A protein surface that mixes charged side chains with aromatic and aliphatic ones poses a chemical problem: a binder must cover the oily parts while compensating any polar group it takes away from water. The site considered here, on the bacterial HTH-type transcriptional regulator CymR, is such a surface. All structures and outcomes below are computed, so even a believable effect on binding remains an unmeasured prediction.

The target sequence is MKLTTRARYALRAMLAISKMAEGNRLVSLGEVAERAHLPKRYLEQLAVSLKNASLLQSFSGRNGGYLPSRHSRDIKIRQIIEAAIGPISIVDCVSQPEICIQSAECAYRRMYALINRKINEAMDEFTLADLAAGTIEPIEPVGASWASGSCPARPVAPSP

The starting minibinder, of 83 residues, is ETIKERLKEKYPNVSDKDMEWIDDIVEANVKFGYTIRQAWEFFVDMGGDSNSPAVQRAFREAWRDYYIEYYGTDNYIDDFPHN

The predicted pose of the binder on its target:
Amino acid sequence: MKLTTRARYALRAMLAISKMAEGNRLVSLGEVAERAHLPKRYLEQLAVSLKNASLLQSFSGRNGGYLPSRHSRDIKIRQIIEAAIGPISIVDCVSQPEICIQSAECAYRRMYALINRKINEAMDEFTLADLAAGTIEPIEPVGASWASGSCPARPVAPSP
Amino acid sequence: ETIKERLKEKYPNVSDKDMEWIDDIVEANVKFGYTIRQAWEFFVDMGGDSNSPAVQRAFREAWRDYYIEYYGTDNYIDDFPHN
């Protein structure tokens, strides 16, 4: 599974807005575009999704703009990701069990659903405030232990 | 004459919506230092008509023109996914 560029850009936009909106200052999408290095046209579409998920409030008028709907400590990272790309699903049969011709008791689907739940639980451990503060602890790369021999050998790309 | 106006004349079969999106995305992404492939990914993700050869050519030409305008050269990494 791979988080799409849209999900990464939604996180970047929300982070920029939360930092720029200190003291409840309204923030324009033009300012966000410059700070977050996102095309303003793209950000306009993304803002619709974030508003629909109740993560942003918009204020109309000449001096209008945007604010986060609530404090960054009350915004889970999963909420931002799902606003951008919908519910996270590692395989189609997790989100659409009806496409599996096998019985509803399919062992593979049960395994994937449990893994998917763990991913959602992990995302719920982080808030926008955690991301903004840089307080997320480093962890050891997961792939390092896999490289030590628990998987079948794969072709090794030639060295330059 | 603006880059957008010239491209609209050259590519009349590209919709007004797609031409507006090309112009906005390319100008911003040249300025922000993205590659042409990264800029194209924005257009595709927005739902642009990415399978149209005319749109693909207009996007590439817009990129070259804005890149020359901003940097004075056409020596950029051309990682565009289509010919």

The target presents Arg6, Tyr9, Arg12, Ala33, Glu34, Lys40, Arg41, Tyr42 and Gln45 on helices, and His37, Leu38 and Pro39 on a loop. The binder faces them with helices 2 and 3 and the loop in between. Each mutant is built on the incumbent, the best design so far, and compared with it.

## Mutant 1: positions 20, 32 and 34

What happens with p.Glu20Leu/p.Phe32Asn/p.Tyr34Met? The predicted effect is strongly negative, and the starting design stays. In that design, binder Phe32 rests against target Glu34, His37 and Leu38, while binder Tyr34 hydrogen-bonds to target Arg12 and the His37 backbone. Binder Glu20 only grazes target Arg41.

The mutant cannot be placed reliably on the target. Losing both aromatic side chains is a plausible cause, though the three mutations cannot be judged separately.

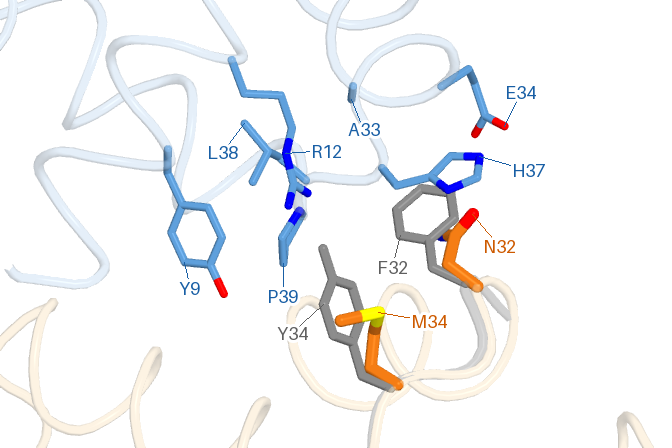
Binder p.Phe32Asn and p.Tyr34Met are overlaid on the earlier pose near target Arg12, Glu34, His37 and Leu38, with old side chains gray, new ones orange and target residues blue. Only one of the repeated predictions is pictured each time, with dashes for its possible hydrogen bonds; the description keeps to bonds found in a majority of the models.

## Mutant 2: a hydroxyl at 32

How does p.Phe32Tyr fare? It is predicted to be harmless but no real help, so it is not kept. The binder shifts, and its new tyrosine packs against target His37 without the old contacts to Glu34 and Leu38. A backbone hydrogen bond links it to target Arg154. Binder Asp24 also trades its salt bridge with target Arg41 for a hydrogen bond to that residue's backbone. The gains and losses appear to cancel.

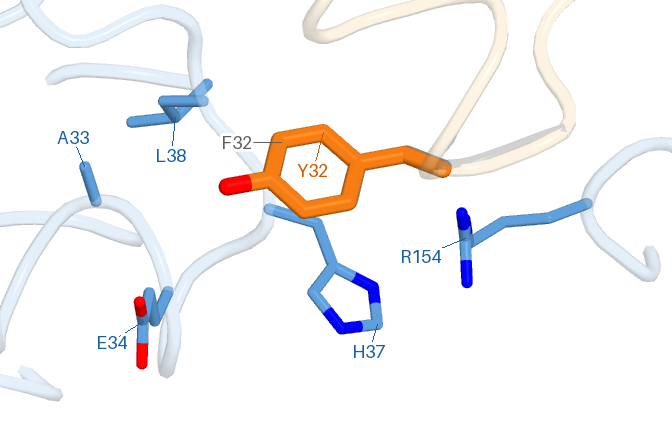
Binder p.Phe32Tyr is shown near target Glu34, His37, Leu38 and Arg154, with the old binder laid onto the new pose.

## Mutant 3: charge at 45

What does p.Asp45Arg do? It ranks far worse and is dropped. Binder Asp45, on helix 3, lies against target Arg6 and Tyr42, forming a salt bridge with the first and a hydrogen bond with the second. With arginine there, no dependable pose emerges. The likely reason is that a longer, positive side chain both forfeits the salt bridge and repels target Arg6.

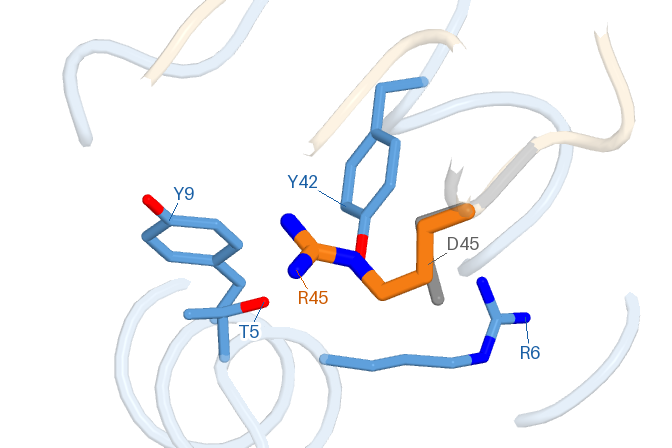
Binder p.Asp45Arg is overlaid on the earlier pose beside target Arg6, Tyr9 and Tyr42.

## Mutant 4: a hydroxyl at 28

How does p.Ala28Ser compare? It outperforms the incumbent in silico by a wide margin and takes its place. Binder Ala28, on helix 2, packs against target Pro39, whereas the serine only brushes it.

The pose shifts, bringing binder Ile25 onto target Pro39 and binder Tyr67 onto target Pro158. Binder Asp24 exchanges its salt bridge with target Arg41 for a backbone hydrogen bond, as it did without benefit in mutant 2. The gain may come from the new seating as a whole, since the serine's own contact does not explain it.

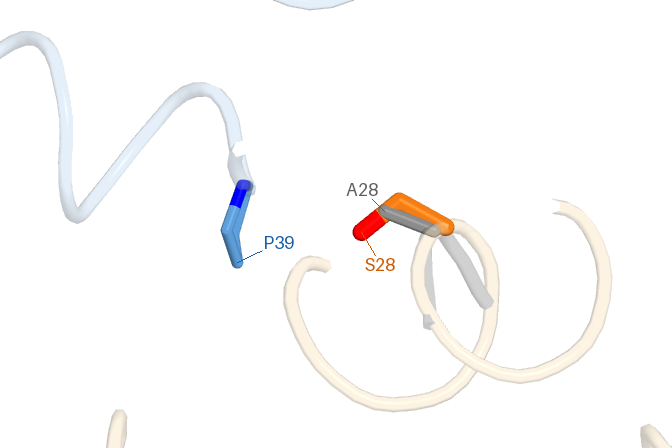
Binder p.Ala28Ser is shown beside target Pro39, with the old binder laid onto the new pose.

## Mutant 5: positions 33, 71 and 75

What follows from p.Gly33Lys/p.Tyr71Trp/p.Asn75His? The combination is predicted to be harmful, and the incumbent stands. All three original residues meet the target's C-terminal tail. Binder Gly33, in a loop, makes a backbone-to-backbone hydrogen bond with target Val156. Binder Tyr71, on helix 4, lies on target Pro158, and binder Asn75 lightly touches target Ser159 and Pro160.

None of the replacements keeps a steady contact, and binder Tyr67 leaves target Pro158 too. Releasing the tail may account for the decline, but no single mutation can be blamed.

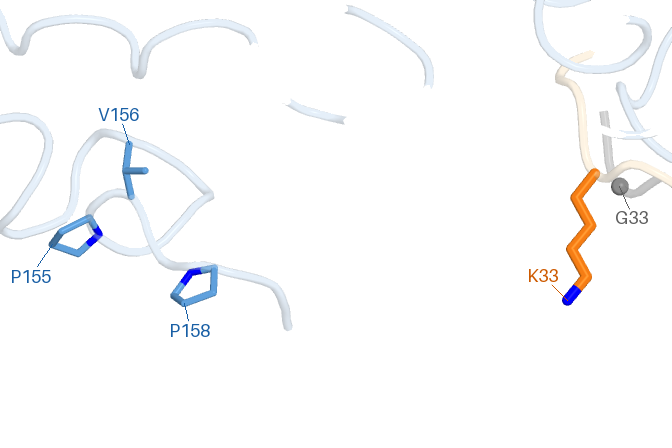
Binder p.Gly33Lys is shown near target Pro155, Val156 and Pro158.

## Mutant 6: positions 7, 21 and 24

Where does p.Leu7Gln/p.Trp21Asp/p.Asp24Ala rank? It ranks far worse than the incumbent and is set aside. On helix 2, binder Trp21 and Asp24 both pack against target Arg41, and Asp24 hydrogen-bonds to the backbone of target Lys40 and Arg41. Binder Leu7, on helix 1, has no lasting contact with the target.

The mutant's placement is too uncertain to read new contacts. Alanine cannot make the aspartate's side-chain hydrogen bonds, and glutamine at 7 might disturb the binder's own fold, but neither idea is tested alone.

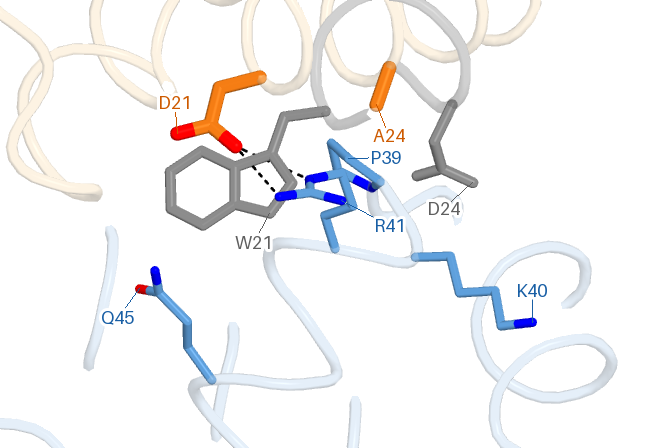
Binder p.Asp24Ala and p.Trp21Asp are shown near target Pro39, Lys40, Arg41 and Gln45.

## Mutant 7: positions 21, 25 and 71

What comes of p.Trp21Tyr/p.Ile25Ser/p.Tyr71Gln? This mutant underperforms badly in silico and is not retained. In the incumbent, binder Trp21 covers target Arg41, binder Ile25 covers target Pro39, and binder Tyr71 covers target Pro158. Each replacement is smaller and more polar, and no convincing complex is found. Reduced nonpolar packing is a reasonable suspect, although this mutant cannot show where it matters.

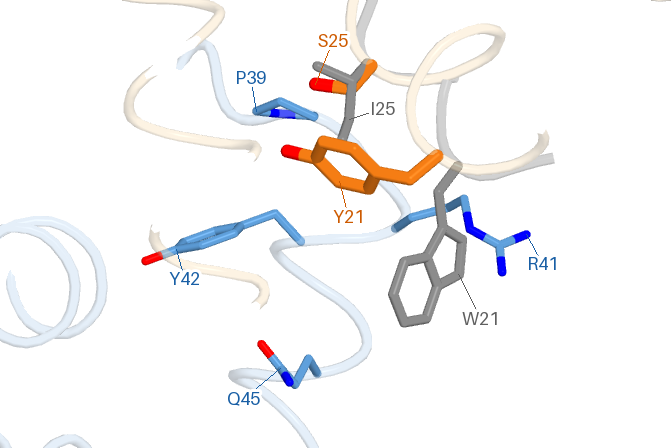
Binder p.Trp21Tyr and p.Ile25Ser are shown near target Pro39, Arg41, Tyr42 and Gln45.

## Mutant 8: positions 24, 25 and 32

What is the effect of p.Asp24Gly/p.Ile25Phe/p.Phe32Met? It is predicted to be very harmful, leaving the incumbent in place. The mutations run along binder helix 2, where Asp24 bonds to the backbone of target Lys40 and Arg41, Ile25 meets target Pro39, and Phe32 meets target Glu34, His37 and Leu38.

No trustworthy pose remains. Glycine removes the carboxylate and tends to weaken helices, phenylalanine may crowd the proline, and methionine lacks a flat ring. Any of these could contribute.

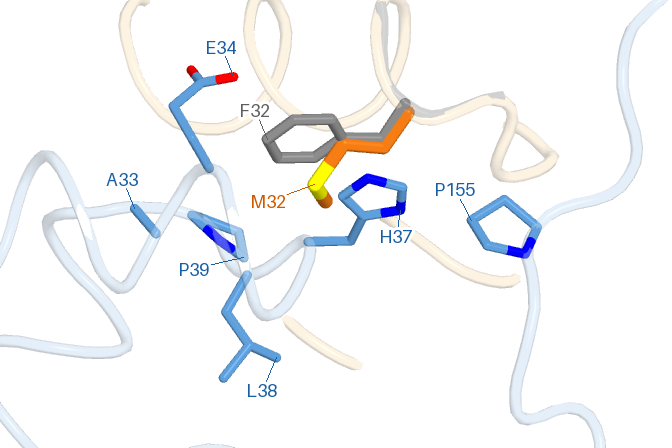
Binder p.Phe32Met is overlaid on the earlier pose near target Glu34, His37, Leu38 and Pro39.

## Mutant 9: position 32 alongside Ser28

How does p.Phe32Tyr behave now that the binder carries Ser28? The predicted effect is about neutral, so phenylalanine stays. This time the tyrosine preserves the packing against target Glu34, His37 and Leu38 and adds a hydrogen bond to the backbone of target Ala33. That bond may simply repay the cost of taking a hydroxyl out of water. Both tyrosine mutants suggest that either ring suits this position.

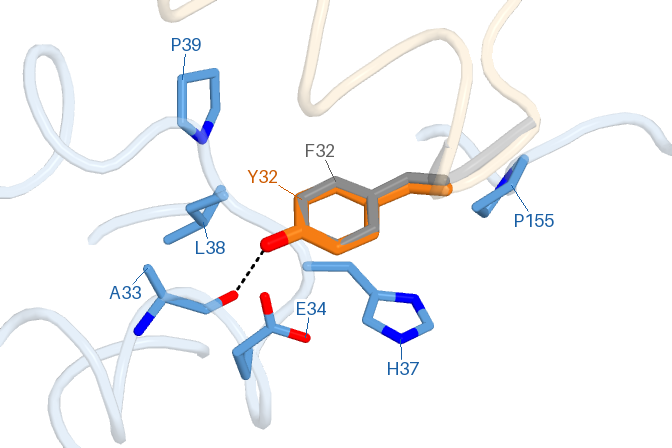
Binder p.Phe32Tyr is shown beside target Ala33, Glu34, His37 and Leu38.

## Mutant 10: positions 32, 33 and 67

How does p.Phe32Thr/p.Gly33Trp/p.Tyr67Leu perform? It ranks far worse and goes no further. The incumbent uses Phe32 against target Glu34, His37 and Leu38, Gly33 against the target Val156 backbone, and Tyr67 against target Pro158.

The mutant has no well-defined position on the target. Threonine is probably too small to replace the ring, and tryptophan may not suit a loop position held by glycine, but their effects are confounded with each other and with the leucine.

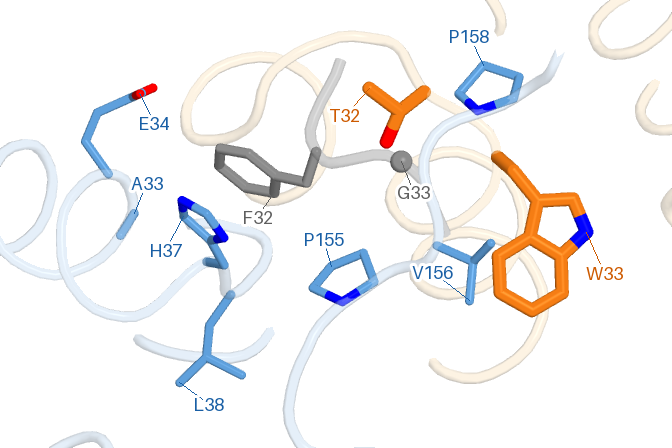
Binder p.Phe32Thr and p.Gly33Trp are overlaid on the earlier pose near target Glu34, His37, Leu38 and Val156.

## Mutant 11: alanine at 34

What does p.Tyr34Ala change? Its predicted effect is strongly negative, and the tyrosine is kept. From its loop, binder Tyr34 packs against target His37 and hydrogen-bonds to both the His37 backbone and target Arg12. With only a methyl group left, the binder finds no reliable pose. Because this mutation stands alone, it points to the tyrosine side chain as an anchor.

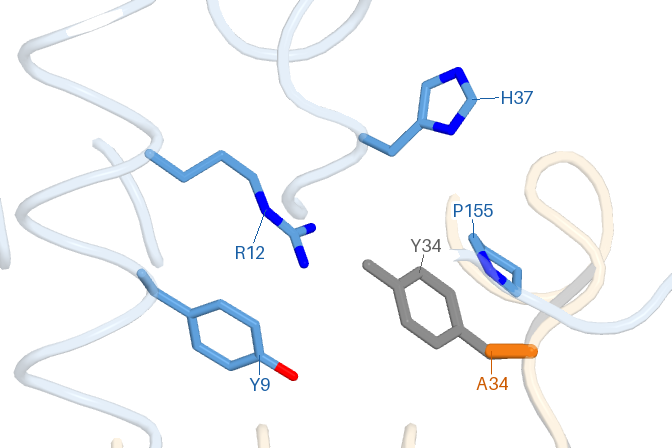
Binder p.Tyr34Ala is overlaid on the earlier pose near target Tyr9, Arg12 and His37.

## Mutant 12: serine at 25

How does p.Ile25Ser fare by itself? It underperforms the incumbent in silico by a large margin and is discarded. Binder Ile25 packs against target Pro39, which the serine scarcely reaches. A proline ring offers a hydrocarbon surface, so a short polar side chain probably leaves it poorly covered. This mutation could be enough to explain the poor ranking of mutant 7.

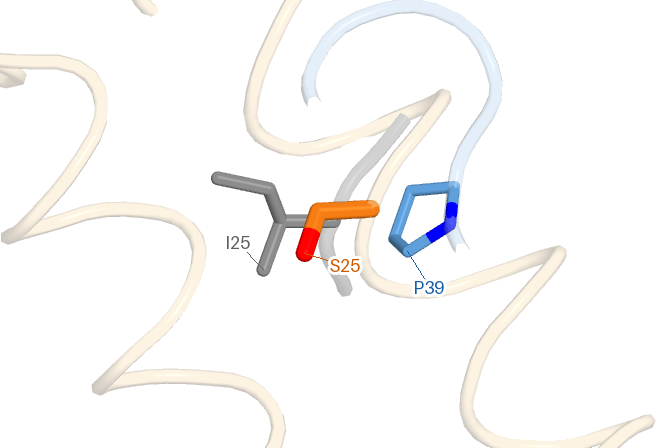
Binder p.Ile25Ser is shown beside target Pro39.

## Mutant 13: aspartate at 21

What does p.Trp21Asp do by itself? It is predicted to be helpful, and this mutant becomes the incumbent. Where the binder's tryptophan packed against target Arg41, the aspartate forms a salt bridge. Binder Glu20 gives up its own salt bridge to that arginine, and binder Tyr67 loses contact with target Pro158.

Position 21 may be the better place from which to pair the arginine's charge. The result also suggests that mutant 6 suffered from its other mutations, or from the combination.

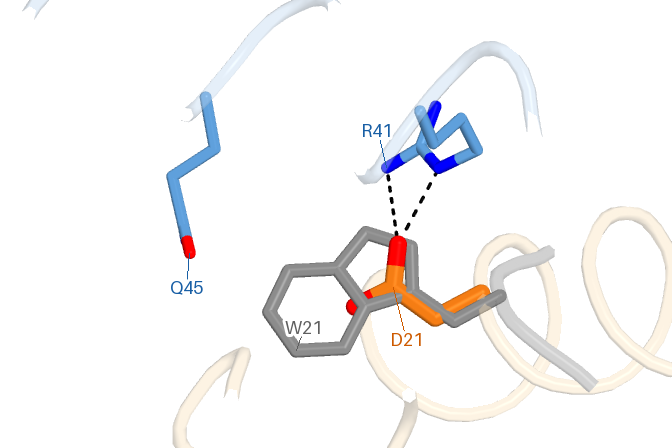
Binder p.Trp21Asp is shown near target Arg41 and Gln45.

## Mutant 14: valine at 34

Where does p.Tyr34Val land? It ranks far worse, so the incumbent is unchanged. The hydrogen bonds from binder Tyr34 to target Arg12 and the His37 backbone have no equivalent in a valine side chain, and the complex is no longer modelled with confidence. Together with the alanine and methionine mutants, this suggests that nonpolar character alone cannot replace tyrosine's long ring and hydroxyl.

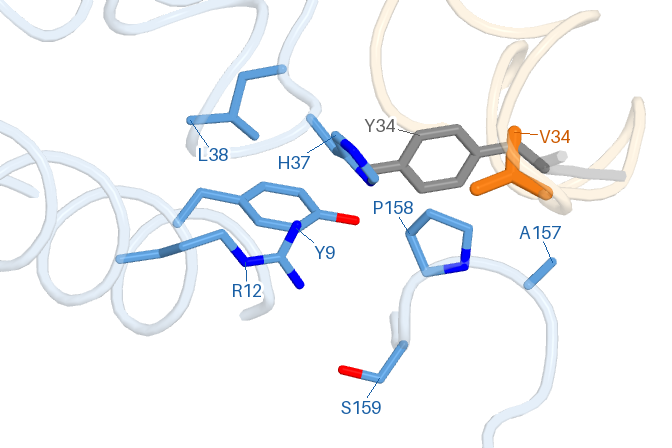
Binder p.Tyr34Val is overlaid on the earlier pose near target Tyr9, Arg12, His37 and Leu38.

## Mutant 15: positions 29, 50 and 51

What results from p.Asn29Ala/p.Ser50Lys/p.Asn51Asp? The predicted effect is positive, and all three mutations enter the new incumbent. Binder Asn29, on helix 2, only skims target Pro39, and the alanine makes no steady contact. Binder loop positions 50 and 51 have none before or after.

Binder Ser28, however, now packs against target Pro39. Alanine's preference for helices might help settle helix 2, but the contacts explain little, and the credit belongs to the set.

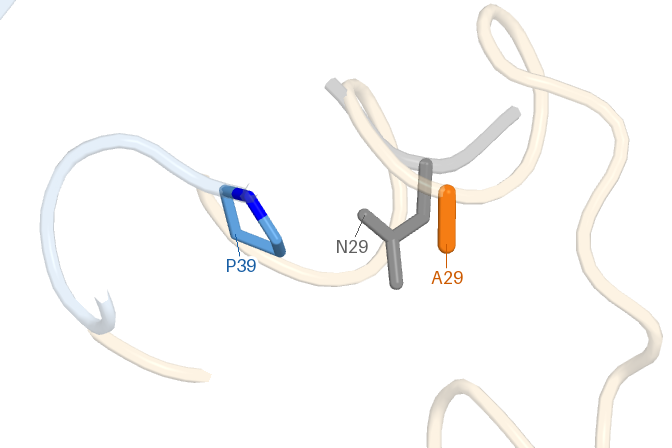
Binder p.Asn29Ala is shown near target Pro39.

## Mutant 16: lysine at 32

What happens with p.Phe32Lys? It is predicted to be very harmful and is not adopted. Like the phenylalanine, the binder's lysine packs against target His37 and Leu38. It also forms a salt bridge with target Glu34 and a backbone hydrogen bond to His37.

However, binder Lys31 loses its salt bridge to that same glutamate, and binder Asp24 loses its bond to the target Lys40 backbone. The new ion pair thus seems only to displace an existing one, while a flexible chain probably covers the patch less well than a ring.

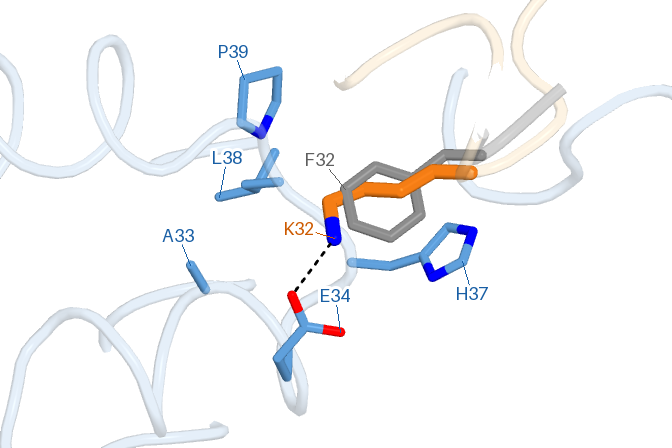
Binder p.Phe32Lys is shown beside target Glu34, His37, Leu38 and Pro39.

## The resulting design

The best design overall is mutant 15, which carries p.Trp21Asp/p.Ala28Ser/p.Asn29Ala/p.Ser50Lys/p.Asn51Asp. It ranks far better than the start, and its interface is predicted with confidence.

Its sequence is ETIKERLKEKYPNVSDKDMEDIDDIVESAVKFGYTIRQAWEFFVDMGGDKDSPAVQRAFREAWRDYYIEYYGTDNYIDDFPHN

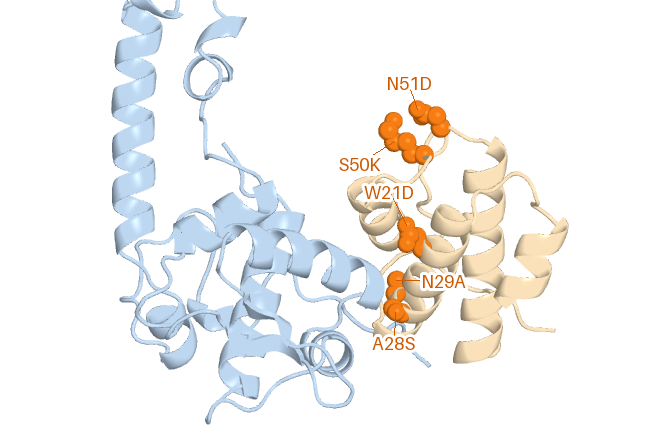
The whole final complex is shown with the target pale blue, the binder pale orange and the side chains that differ from the start as orange spheres.

## What the target asks of a binder

The predictions favor acidic binder residues opposite target Arg6 and Arg41. Binder Asp45 pairs with Arg6 and hydrogen-bonds to target Tyr42, and binder Asp21 pairs with Arg41. Binder Asp24 bonds to the backbone of target Lys40 and Arg41, though it is never mutated alone.

Around the target's loop, they favor close packing. Target Pro39 suits a nonpolar isoleucine at binder position 25 and a small serine at 28. Target Glu34, His37 and Leu38 suit phenylalanine or tyrosine at 32, and binder Tyr34 supplies hydrogen bonds to target Arg12 and the His37 backbone.

Other binder residues are never varied but persist in the modelled interface: Lys31 pairs with target Glu34, Phe42 covers target Tyr9, Leu38, Pro39 and Tyr42, and Met46 lies against target Arg41, Tyr42 and Gln45.

The predictions disfavor arginine at binder position 45, serine at 25, small aliphatic residues at 34, and giving up the ring at 32, even in exchange for a salt bridge.